Scientist: The target is a TIGR01244 family phosphatase from Alphaproteobacteria: MSADTARLPAALRQVANGIFVSGQVLPEHVAALAEAGYTTIICNRPDHEAPGQPTAAEIEAEAGKQGIAFYFVPVGQAGITRDMVDTMQKALSEADGLVLAYCRSGARSAHMCTFARP

The starting nanobody, numbered sequentially along its chain, is: QVQLVESGGALVQPGGSLRLSCAASGFTSSYRFWRWYRQAPGKEREWVAYISVRRGRTSYEDSVKGRFTISRDDARNTVYLQMNSLKPEDTAVYYCAKFDAVNDSEVTRSWGQGTQVTVSS

The predicted pose of the binder on its target:
């Protein structure tokens, strides 16, 4: 079994050891992420940013079917708060395998990973 | 290079119990976690249980919570799945998967060949 037979999220790239970011995760990506060794998914995208966007809850449900830990840390217009950084730090520190953080393009997720890993 | 052998699958009656084992051989890394999966005829493979080595965390798919328990024996490089209160819908080939860190950014996965569990009166 290999990740070659399944689709992974667009714009997937590494930002730190074991930490990756991407654009929007779709429900059908989650099983392939599990098979590739991801144990944690972090959603940095607020719900309802675009038509047809899967909600964080929909991705959380798919992650639950794979035993992937899910964190919802939406980065919106109000900016980044201490609580958001604390949650990101917890998610990164507790991961047993690879971490994927996503938003629309991966940019907000990359910024959050920077703040959470001094 | 890592080889996994599952064992313990059998035919049992509803309400019965089985313990599955999955033994790994070959070199392993310092980072690892295990997952059990199952695949019933005509269905997609589904995740069943998870255990991490470093933190000892476990988690279970909703339909098996309270009935199945994953455990490990690190000295024997083996993971177990204790299955109690078995139901006909638990009938499947059960696969273990071992995830090893090659380095900080790369994880490799090894599969076993599977062991058949059949729950039928």
């Amino acid at each position: 079994m290999s990740a070659d037979t399944a689709r992974l999220p667009a714009a997937l790239r590494q930002v730190a050891n074991g930490i990756f970011v991407s654009g929007q995760v779709l429900p059908e990506h989650v099983a392939a992420l599990a098979e590739a060794g991801y144990t944690t998914i972090i959603c940095n995208r607020p719900d309802h940013e675009a038509p047809g966007q899967p909600t964080a809850a929909e991705i959380e449900a798919e992650a639950g079917k794979q035993g992937i830990a899910f964190y919802f840390v939406p980065v919106g217009q109000a900016g980044i708060t201490r609580d958001m950084v604390d949650t990101m730090q917890k998610a990164l520190s507790e991961a047993d395998g690879l971490v994927l953080a996503y938003c629309r393009s991966g940019a907000r997720s990359a910024h959050m990973c920077t703040f959470a890993r001094p | 290079q890592v080889q996994l052998v599952e064992s313990g699958g059998a035919l049992v009656q509803p309400g019965g119990s089985l313990r599955l084992s999955c033994a790994a051989s070959g070199f392993t890394s310092s980072y690892r976690f295990w997952r059990w999966y199952r695949q019933a005829p005509g269905k997609e493979r589904e995740w069943v249980a998870y255990i991490s080595v470093r933190r000892g965390r476990t988690s279970y798919e909703d339909s098996v919570k309270g009935r199945f328990t994953i455990s490990r024996d690190d000295a024997r490089n083996t993971v177990y799945l204790q299955m109690n209160s078995l139901k006909p819908e638990d009938t499947a080939v059960y696969y273990c998967a071992k995830f090893d860190a090659v380095n900080d950014s790369e994880v490799t996965r090894s599969w076993g060949q599977g062991t058949q569990v059949t729950v039928s009166s």

All structures and binding outcomes discussed here are computed predictions, not measurements.

In the binder's CDR1, R35 hydrogen-bonds to the backbone of target A34 and Y38. In what direction, if any, would R35M move binding?

Colleague: Sharply downward, by prediction. The candidate cannot be placed reliably on the target. Methionine's side chain cannot donate hydrogen bonds, so the substitution probably removes an anchor.

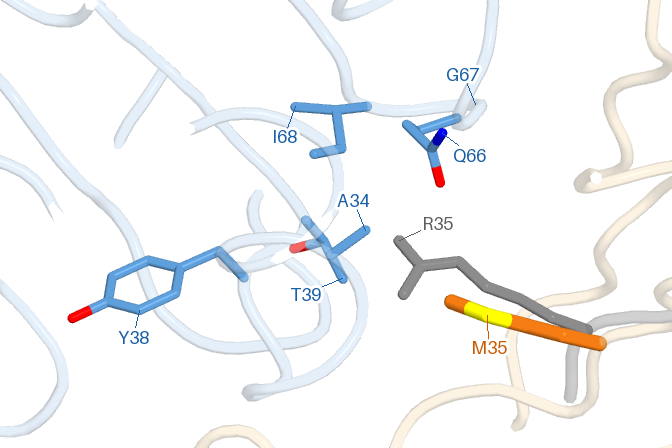
R35M laid onto the earlier pose near target A34 and Y38, with the old side chain gray, the new one orange and target residues blue. Dashes in these pictures mark polar contacts in a single prediction; the discussion ignores those that don't recur across predictions.

Scientist: Y50 in CDR2 rests against target T39 and hydrogen-bonds to target D96. Would you expect Y50R to help the binder engage?

Colleague: No, it is predicted to hinder engagement severely. The arginine bonds instead to the backbone of target Q66 and G67, the pose shifts, and binder R35 loses its bond to target Y38. The new bonds seem to come at the cost of a better arrangement.

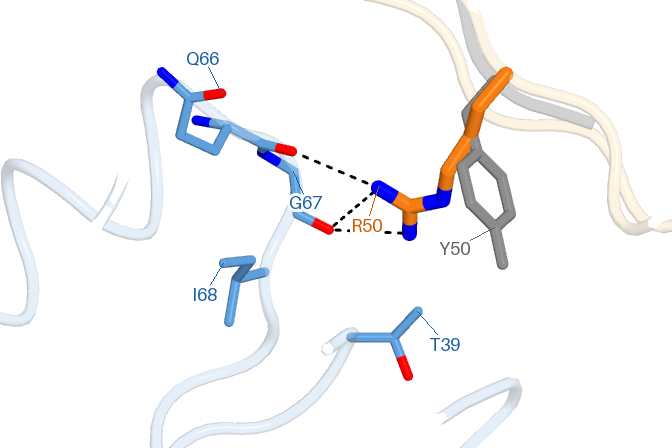
Y50R near target T39, Q66 and G67, with the old binder laid onto the new pose.

Scientist: In CDR3, F99 touches target E35 and G37, and V107 touches target G37 and L98. Is F99W with V107L beneficial, detrimental or neutral?

Colleague: Beneficial in the predictions, so this candidate becomes the current lead. W99 stays against target G37 and adds a hydrogen bond to the E35 backbone, while L107 keeps valine's partners. Tryptophan's ring NH offers a donor that phenylalanine lacks, and leucine may fill the space better, but their contributions can't be separated.

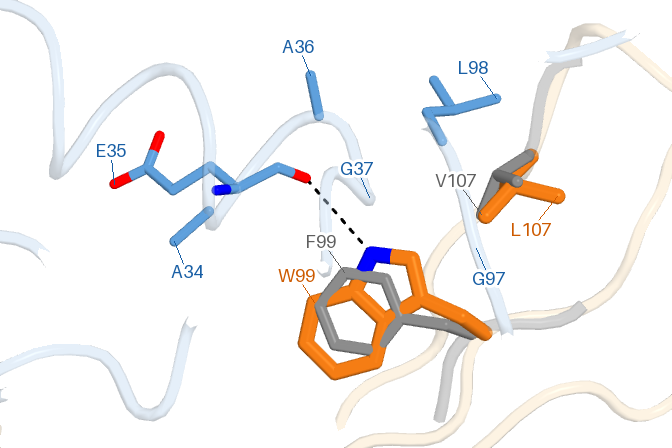
F99W and V107L beside target E35, G37 and L98.

Scientist: In that lead, R57 of CDR2 only grazes target A69 and D96. Does R57S retain, exceed or fall short of the lead's binding?

Colleague: It exceeds it, as modelled, and is carried forward. Serine itself hardly reaches target D96, but binder R54 gains a salt bridge to that residue and a hydrogen bond to the target's S93 backbone. Binder R55 also bonds to the target's E94 backbone. Removing a bulky positive neighbour may let both arginines settle.

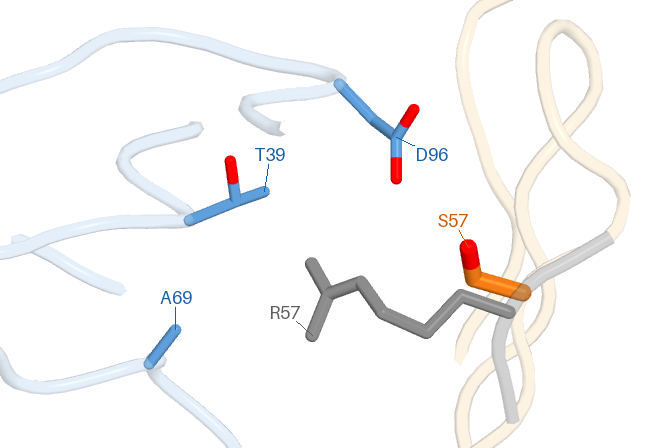
R57S with target T39, A69 and D96.

Scientist: Binder R55 lies against target E94, bonds to its backbone and forms a salt bridge with D96. S105 in CDR3 hydrogen-bonds to target Q14 and the G18 backbone. Does R55P with S105D strengthen or weaken the complex?

Colleague: It greatly weakens the predicted complex. P55 makes no lasting contact, whereas D105 keeps both of serine's bonding partners. That points toward the lost arginine or proline's rigidity, though the added negative charge could also matter.

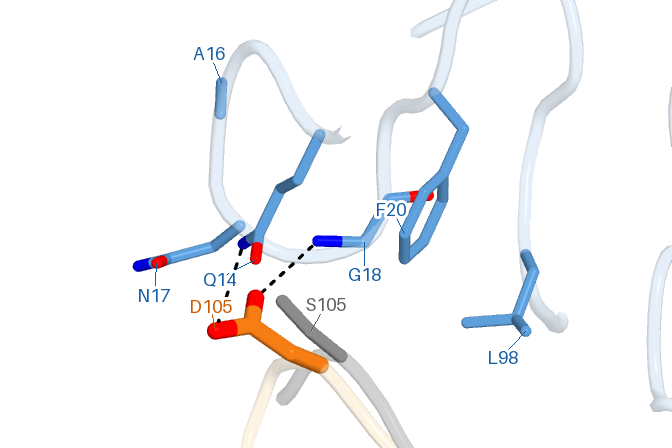
S105D among target Q14, G18 and F20.

Scientist: Binder W99 contacts target E35 and G37, and binder R55 holds target E94 and D96. Can you help me understand how R55K with W99Y affects recognition?

Colleague: Predicted recognition suffers. K55 keeps the charge but has no stable contact. Y99 bonds to the backbone of target A34 instead of E35, and binder Y50 comes off target T39. Charge alone may be insufficient at 55, but either substitution could be responsible.

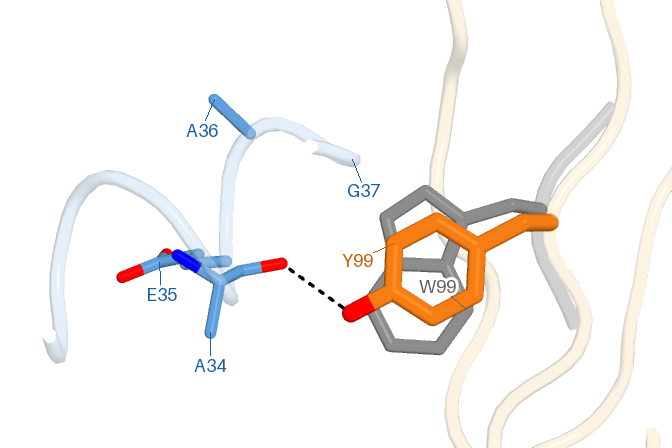
W99Y beside target A34, E35 and G37.

Scientist: Binder S105 bonds to target Q14 and G18, and binder L107 sits on target G37 and L98. Which way, if any, would S105L with L107Y move binding?

Colleague: Downward, in the computed result. L105 touches target Q14 but loses the hydrogen bonds. Y107 keeps leucine's partners and adds target G97 and a bond to the D96 backbone, yet binder R54 loses its links to target S93 and D96. The gains apparently don't repay the lost polar contacts.

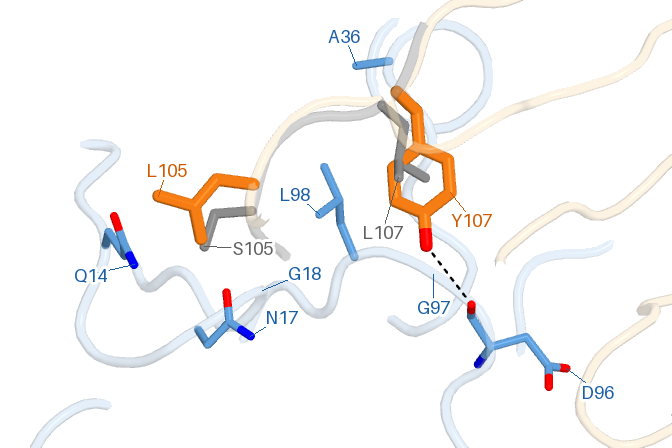
S105L and L107Y with target Q14, G18, D96, G97 and L98.

Scientist: Y31 in CDR1 has no persistent contact with the target. Would you expect Y31I to help?

Colleague: Yes, it is predicted to help, and it joins the current lead. I31 makes no persistent contact either, and binder Y50 loses its hydrogen bond to target D96, so the contacts don't explain the gain. An effect on loop shape is one possibility.

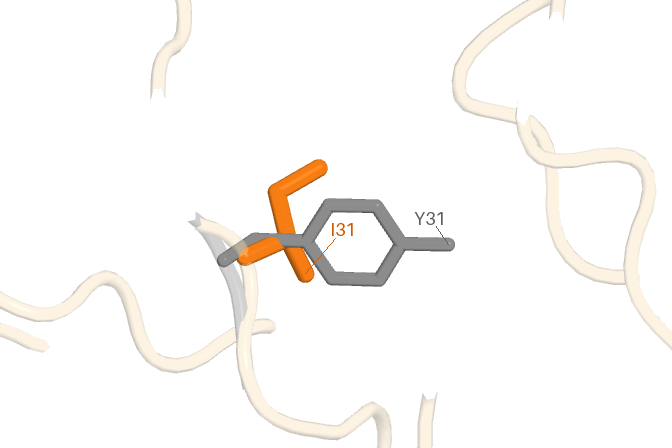
Y31I, with no target residue close enough to be drawn.

Scientist: R54 in CDR2 now bonds to the backbone of target S93 and A95 and pairs with the charge of D96. Which label fits R54P: beneficial, detrimental or neutral?

Colleague: Detrimental, by prediction. Proline merely brushes target D96, and binder R55 loses its bond to the target's E94 backbone. Proline has neither a charge nor a donor, which likely accounts for the drop.

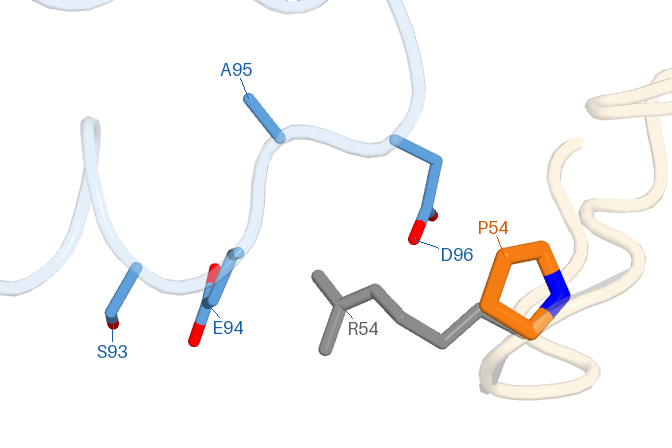
R54P near target S93, A95 and D96.

Scientist: R32 in CDR1 just skims target D96, while binder R55 grips target E94 and D96. Does R32Y with R55G match, exceed or fall short of the current lead?

Colleague: Its predicted binding falls far short, and no dependable bound arrangement emerges. Glycine removes the side chain at 55 and may loosen the loop, although a cost from R32Y can't be excluded.

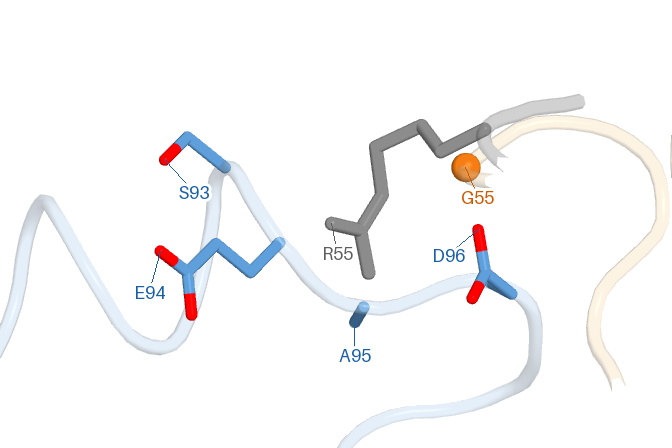
R55G near target E94 and D96.

Scientist: F33 in CDR1 covers target G37, T39 and G97. Does F33W strengthen or weaken the complex when paired with R55H, which replaces that same arginine on target E94 and D96?

Colleague: The pair weakens the modelled complex considerably. W33 keeps its partners and adds target D96, while H55 touches D96 without a salt bridge. Binder R35 trades its bonds to target A34 and Y38 for one to Q66. The larger ring may disturb R35, but the loss at 55 is also a plausible cause.

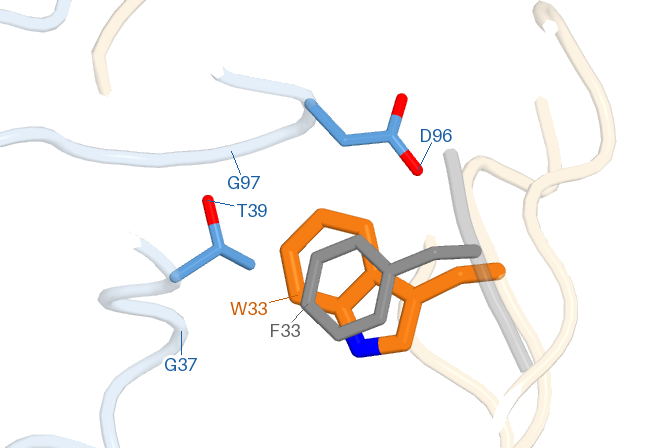
F33W against target G37, T39, D96 and G97.

Scientist: What about R55Y alone? How does recognition change when tyrosine replaces the binder arginine holding target E94 and D96?

Colleague: It suffers badly in the prediction. Tyrosine leans on target D96 but supplies neither the salt bridge nor the backbone bond. Binder R54 also loses its links to target S93 and D96, and binder D104 its hydrogen bond to target N17. An aromatic ring seems a poor replacement at this acidic patch.

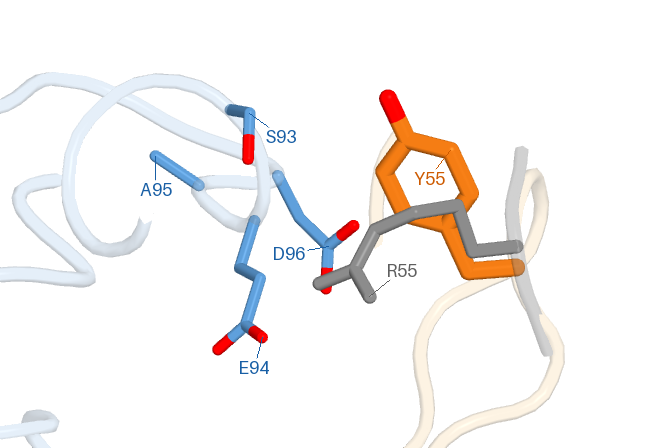
R55Y beside target S93, E94 and D96.

Scientist: In the current lead, binder S105 bonds to target Q14 and G18 and also nestles against F20. In what direction would S105Y move binding, if at all?

Colleague: Downward, as computed. Tyrosine only rests on target Q14. It has a hydroxyl too, but probably holds it too far from the binder's backbone to reproduce serine's bonds.

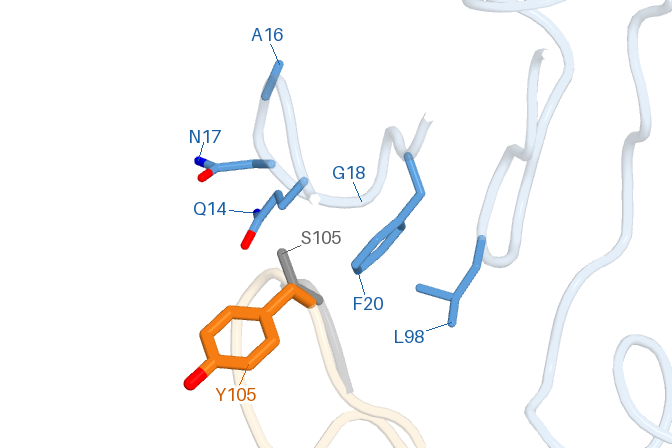
S105Y among target Q14, G18 and F20.

Scientist: Binder L107 lies against target G37 and L98. Should L107T help engagement?

Colleague: No, it is expected to hinder it. Threonine gains a hydrogen bond to the backbone of target A36 but gives up both packing partners. This spot appears to value nonpolar coverage over an extra polar bond.

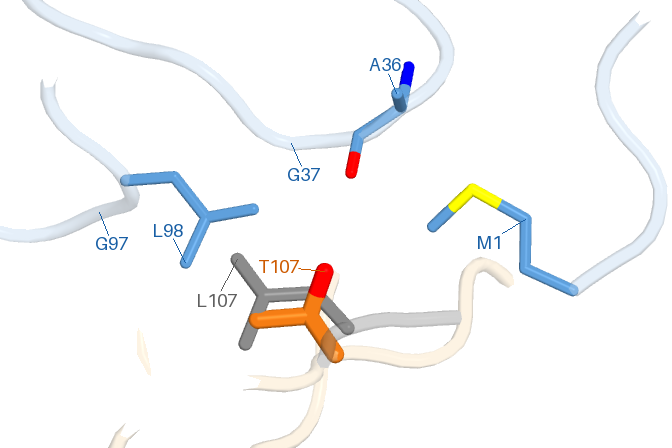
L107T with target A36, G37 and L98.

Scientist: R55N puts a short, neutral amide where the binder's arginine meets target E94 and D96. Beneficial, detrimental or neutral?

Colleague: Detrimental, according to the prediction. Asparagine holds no consistent contact, and binder R54 gains a backbone bond to target E94 while losing the one to S93. Asparagine can donate hydrogen bonds, but presumably lacks the reach and charge needed here.

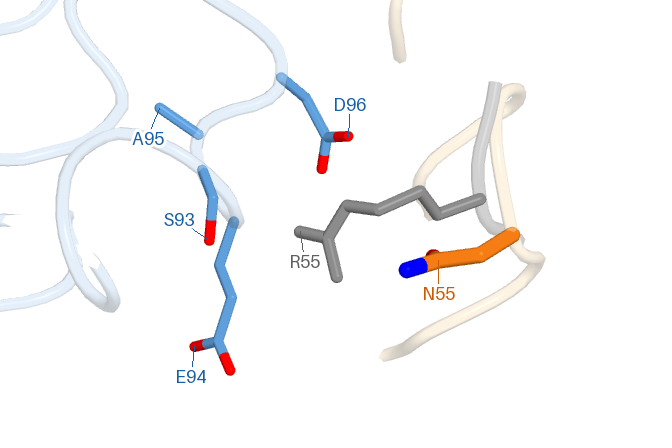
R55N near target S93, E94 and D96.

Scientist: S105M replaces the binder serine next to target Q14, G18 and F20 with a flexible side chain. Does it retain, exceed or fall short of the current lead's binding?

Colleague: It falls far short, as modelled. Methionine touches only target Q14, without serine's hydrogen bonds, and neighbouring binder D104 loses its bond to target N17. As with leucine and tyrosine, the site seems to prefer something small and polar. The disturbance of D104 may be why methionine costs so much.

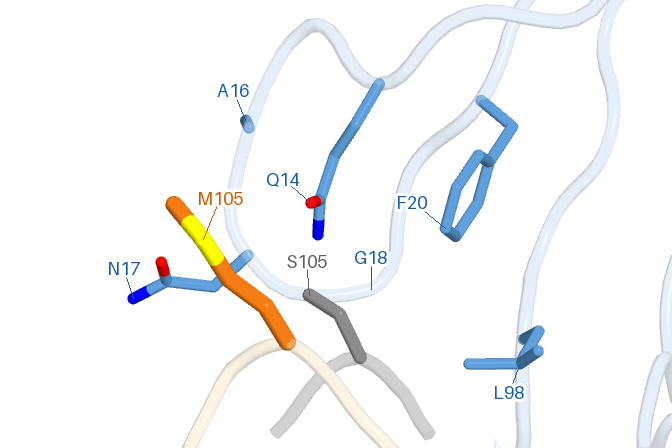
S105M beside target Q14, N17, G18 and F20.

Scientist: Binder R54 ties into target S93, A95 and D96. Does R54Y strengthen or weaken the complex?

Colleague: It is predicted to weaken it markedly. Tyrosine finds no stable partner, and over in CDR3, S105 comes off target F20 and R109 off target E35. Beyond removing the charge and donors, as proline does, the ring may unsettle the wider fit.

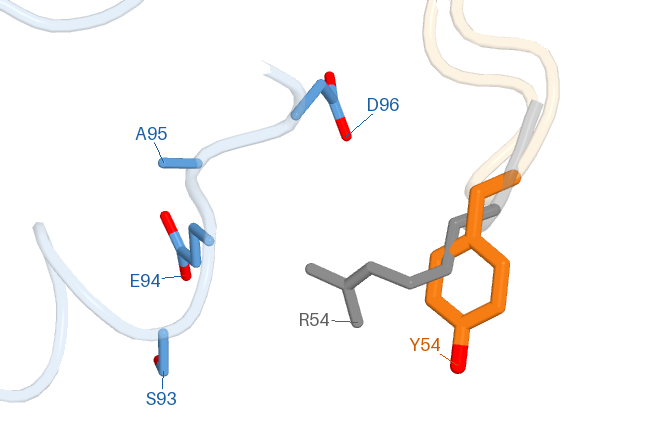
R54Y near target S93, A95 and D96.

Scientist: S52 in CDR2 touches and hydrogen-bonds to target D96, which binder R54 engages along with target S93 and A95. I wonder what S52H with R54W does to recognition.

Colleague: Predicted recognition suffers heavily, and the candidate has no trustworthy placement on the target. Two bulky rings probably crowd target D96 while removing its partners, though neither substitution can be blamed alone.

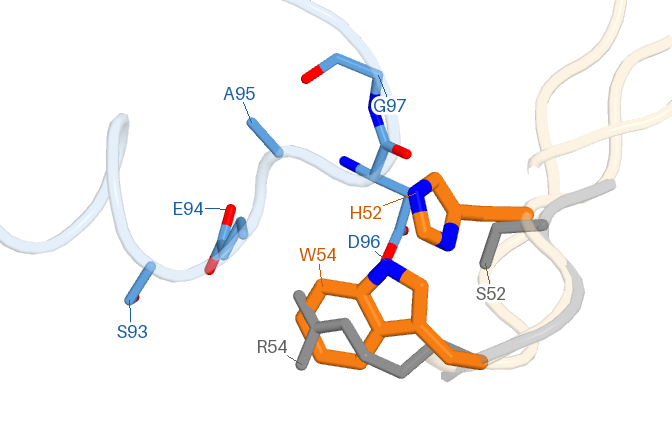
S52H and R54W laid onto the earlier pose near target S93, A95 and D96.

Scientist: Which candidate is best overall?

Colleague: The one carrying Y31I, R57S, F99W and V107L. Its interface is modelled with confidence, and its predicted binding is far better than the starting nanobody's. Its sequence is: QVQLVESGGALVQPGGSLRLSCAASGFTSSIRFWRWYRQAPGKEREWVAYISVRRGSTSYEDSVKGRFTISRDDARNTVYLQMNSLKPEDTAVYYCAKWDAVNDSELTRSWGQGTQVTVSS

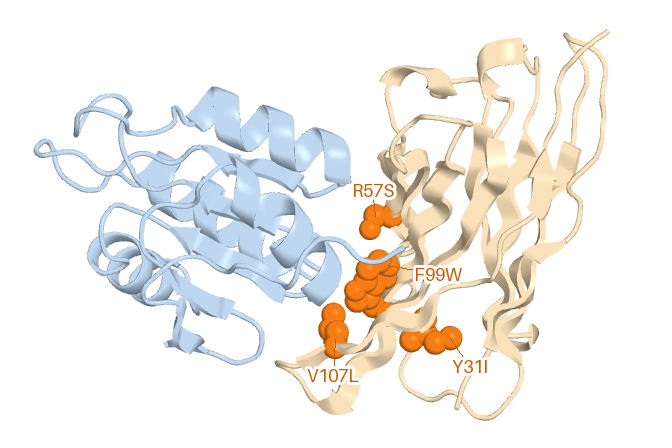
The whole final complex, with the target pale blue, the binder pale orange and the side chains that differ from the start as orange spheres.

Scientist: So what does this target want from a binder?

Colleague: The predictions favor long, positive hydrogen-bond donors at the acidic stretch from target S93 to D96. That means arginine at binder positions 54 and 55, with small serines at 52 and 57. Another arginine, binder R35, holds the backbone of target A34 and Y38.

Around target G37, T39 and L98, they favor aromatic and nonpolar packing from binder F33, Y50, W99 and L107, with W99 also bonding to the target's E35 backbone. At target Q14, N17 and G18, they favor short polar side chains, binder D104 and S105. Isoleucine is preferred to tyrosine at binder position 31, for reasons the contacts don't reveal.

On the binder, the predictions argue against replacing the arginines at 35, 54 or 55, and especially against aromatic rings at the latter two. They also disfavor arginine at 50, a large side chain at 105 and a short polar one at 107. A new hydrogen bond is unlikely to pay if it displaces the contacts that already carry the interface.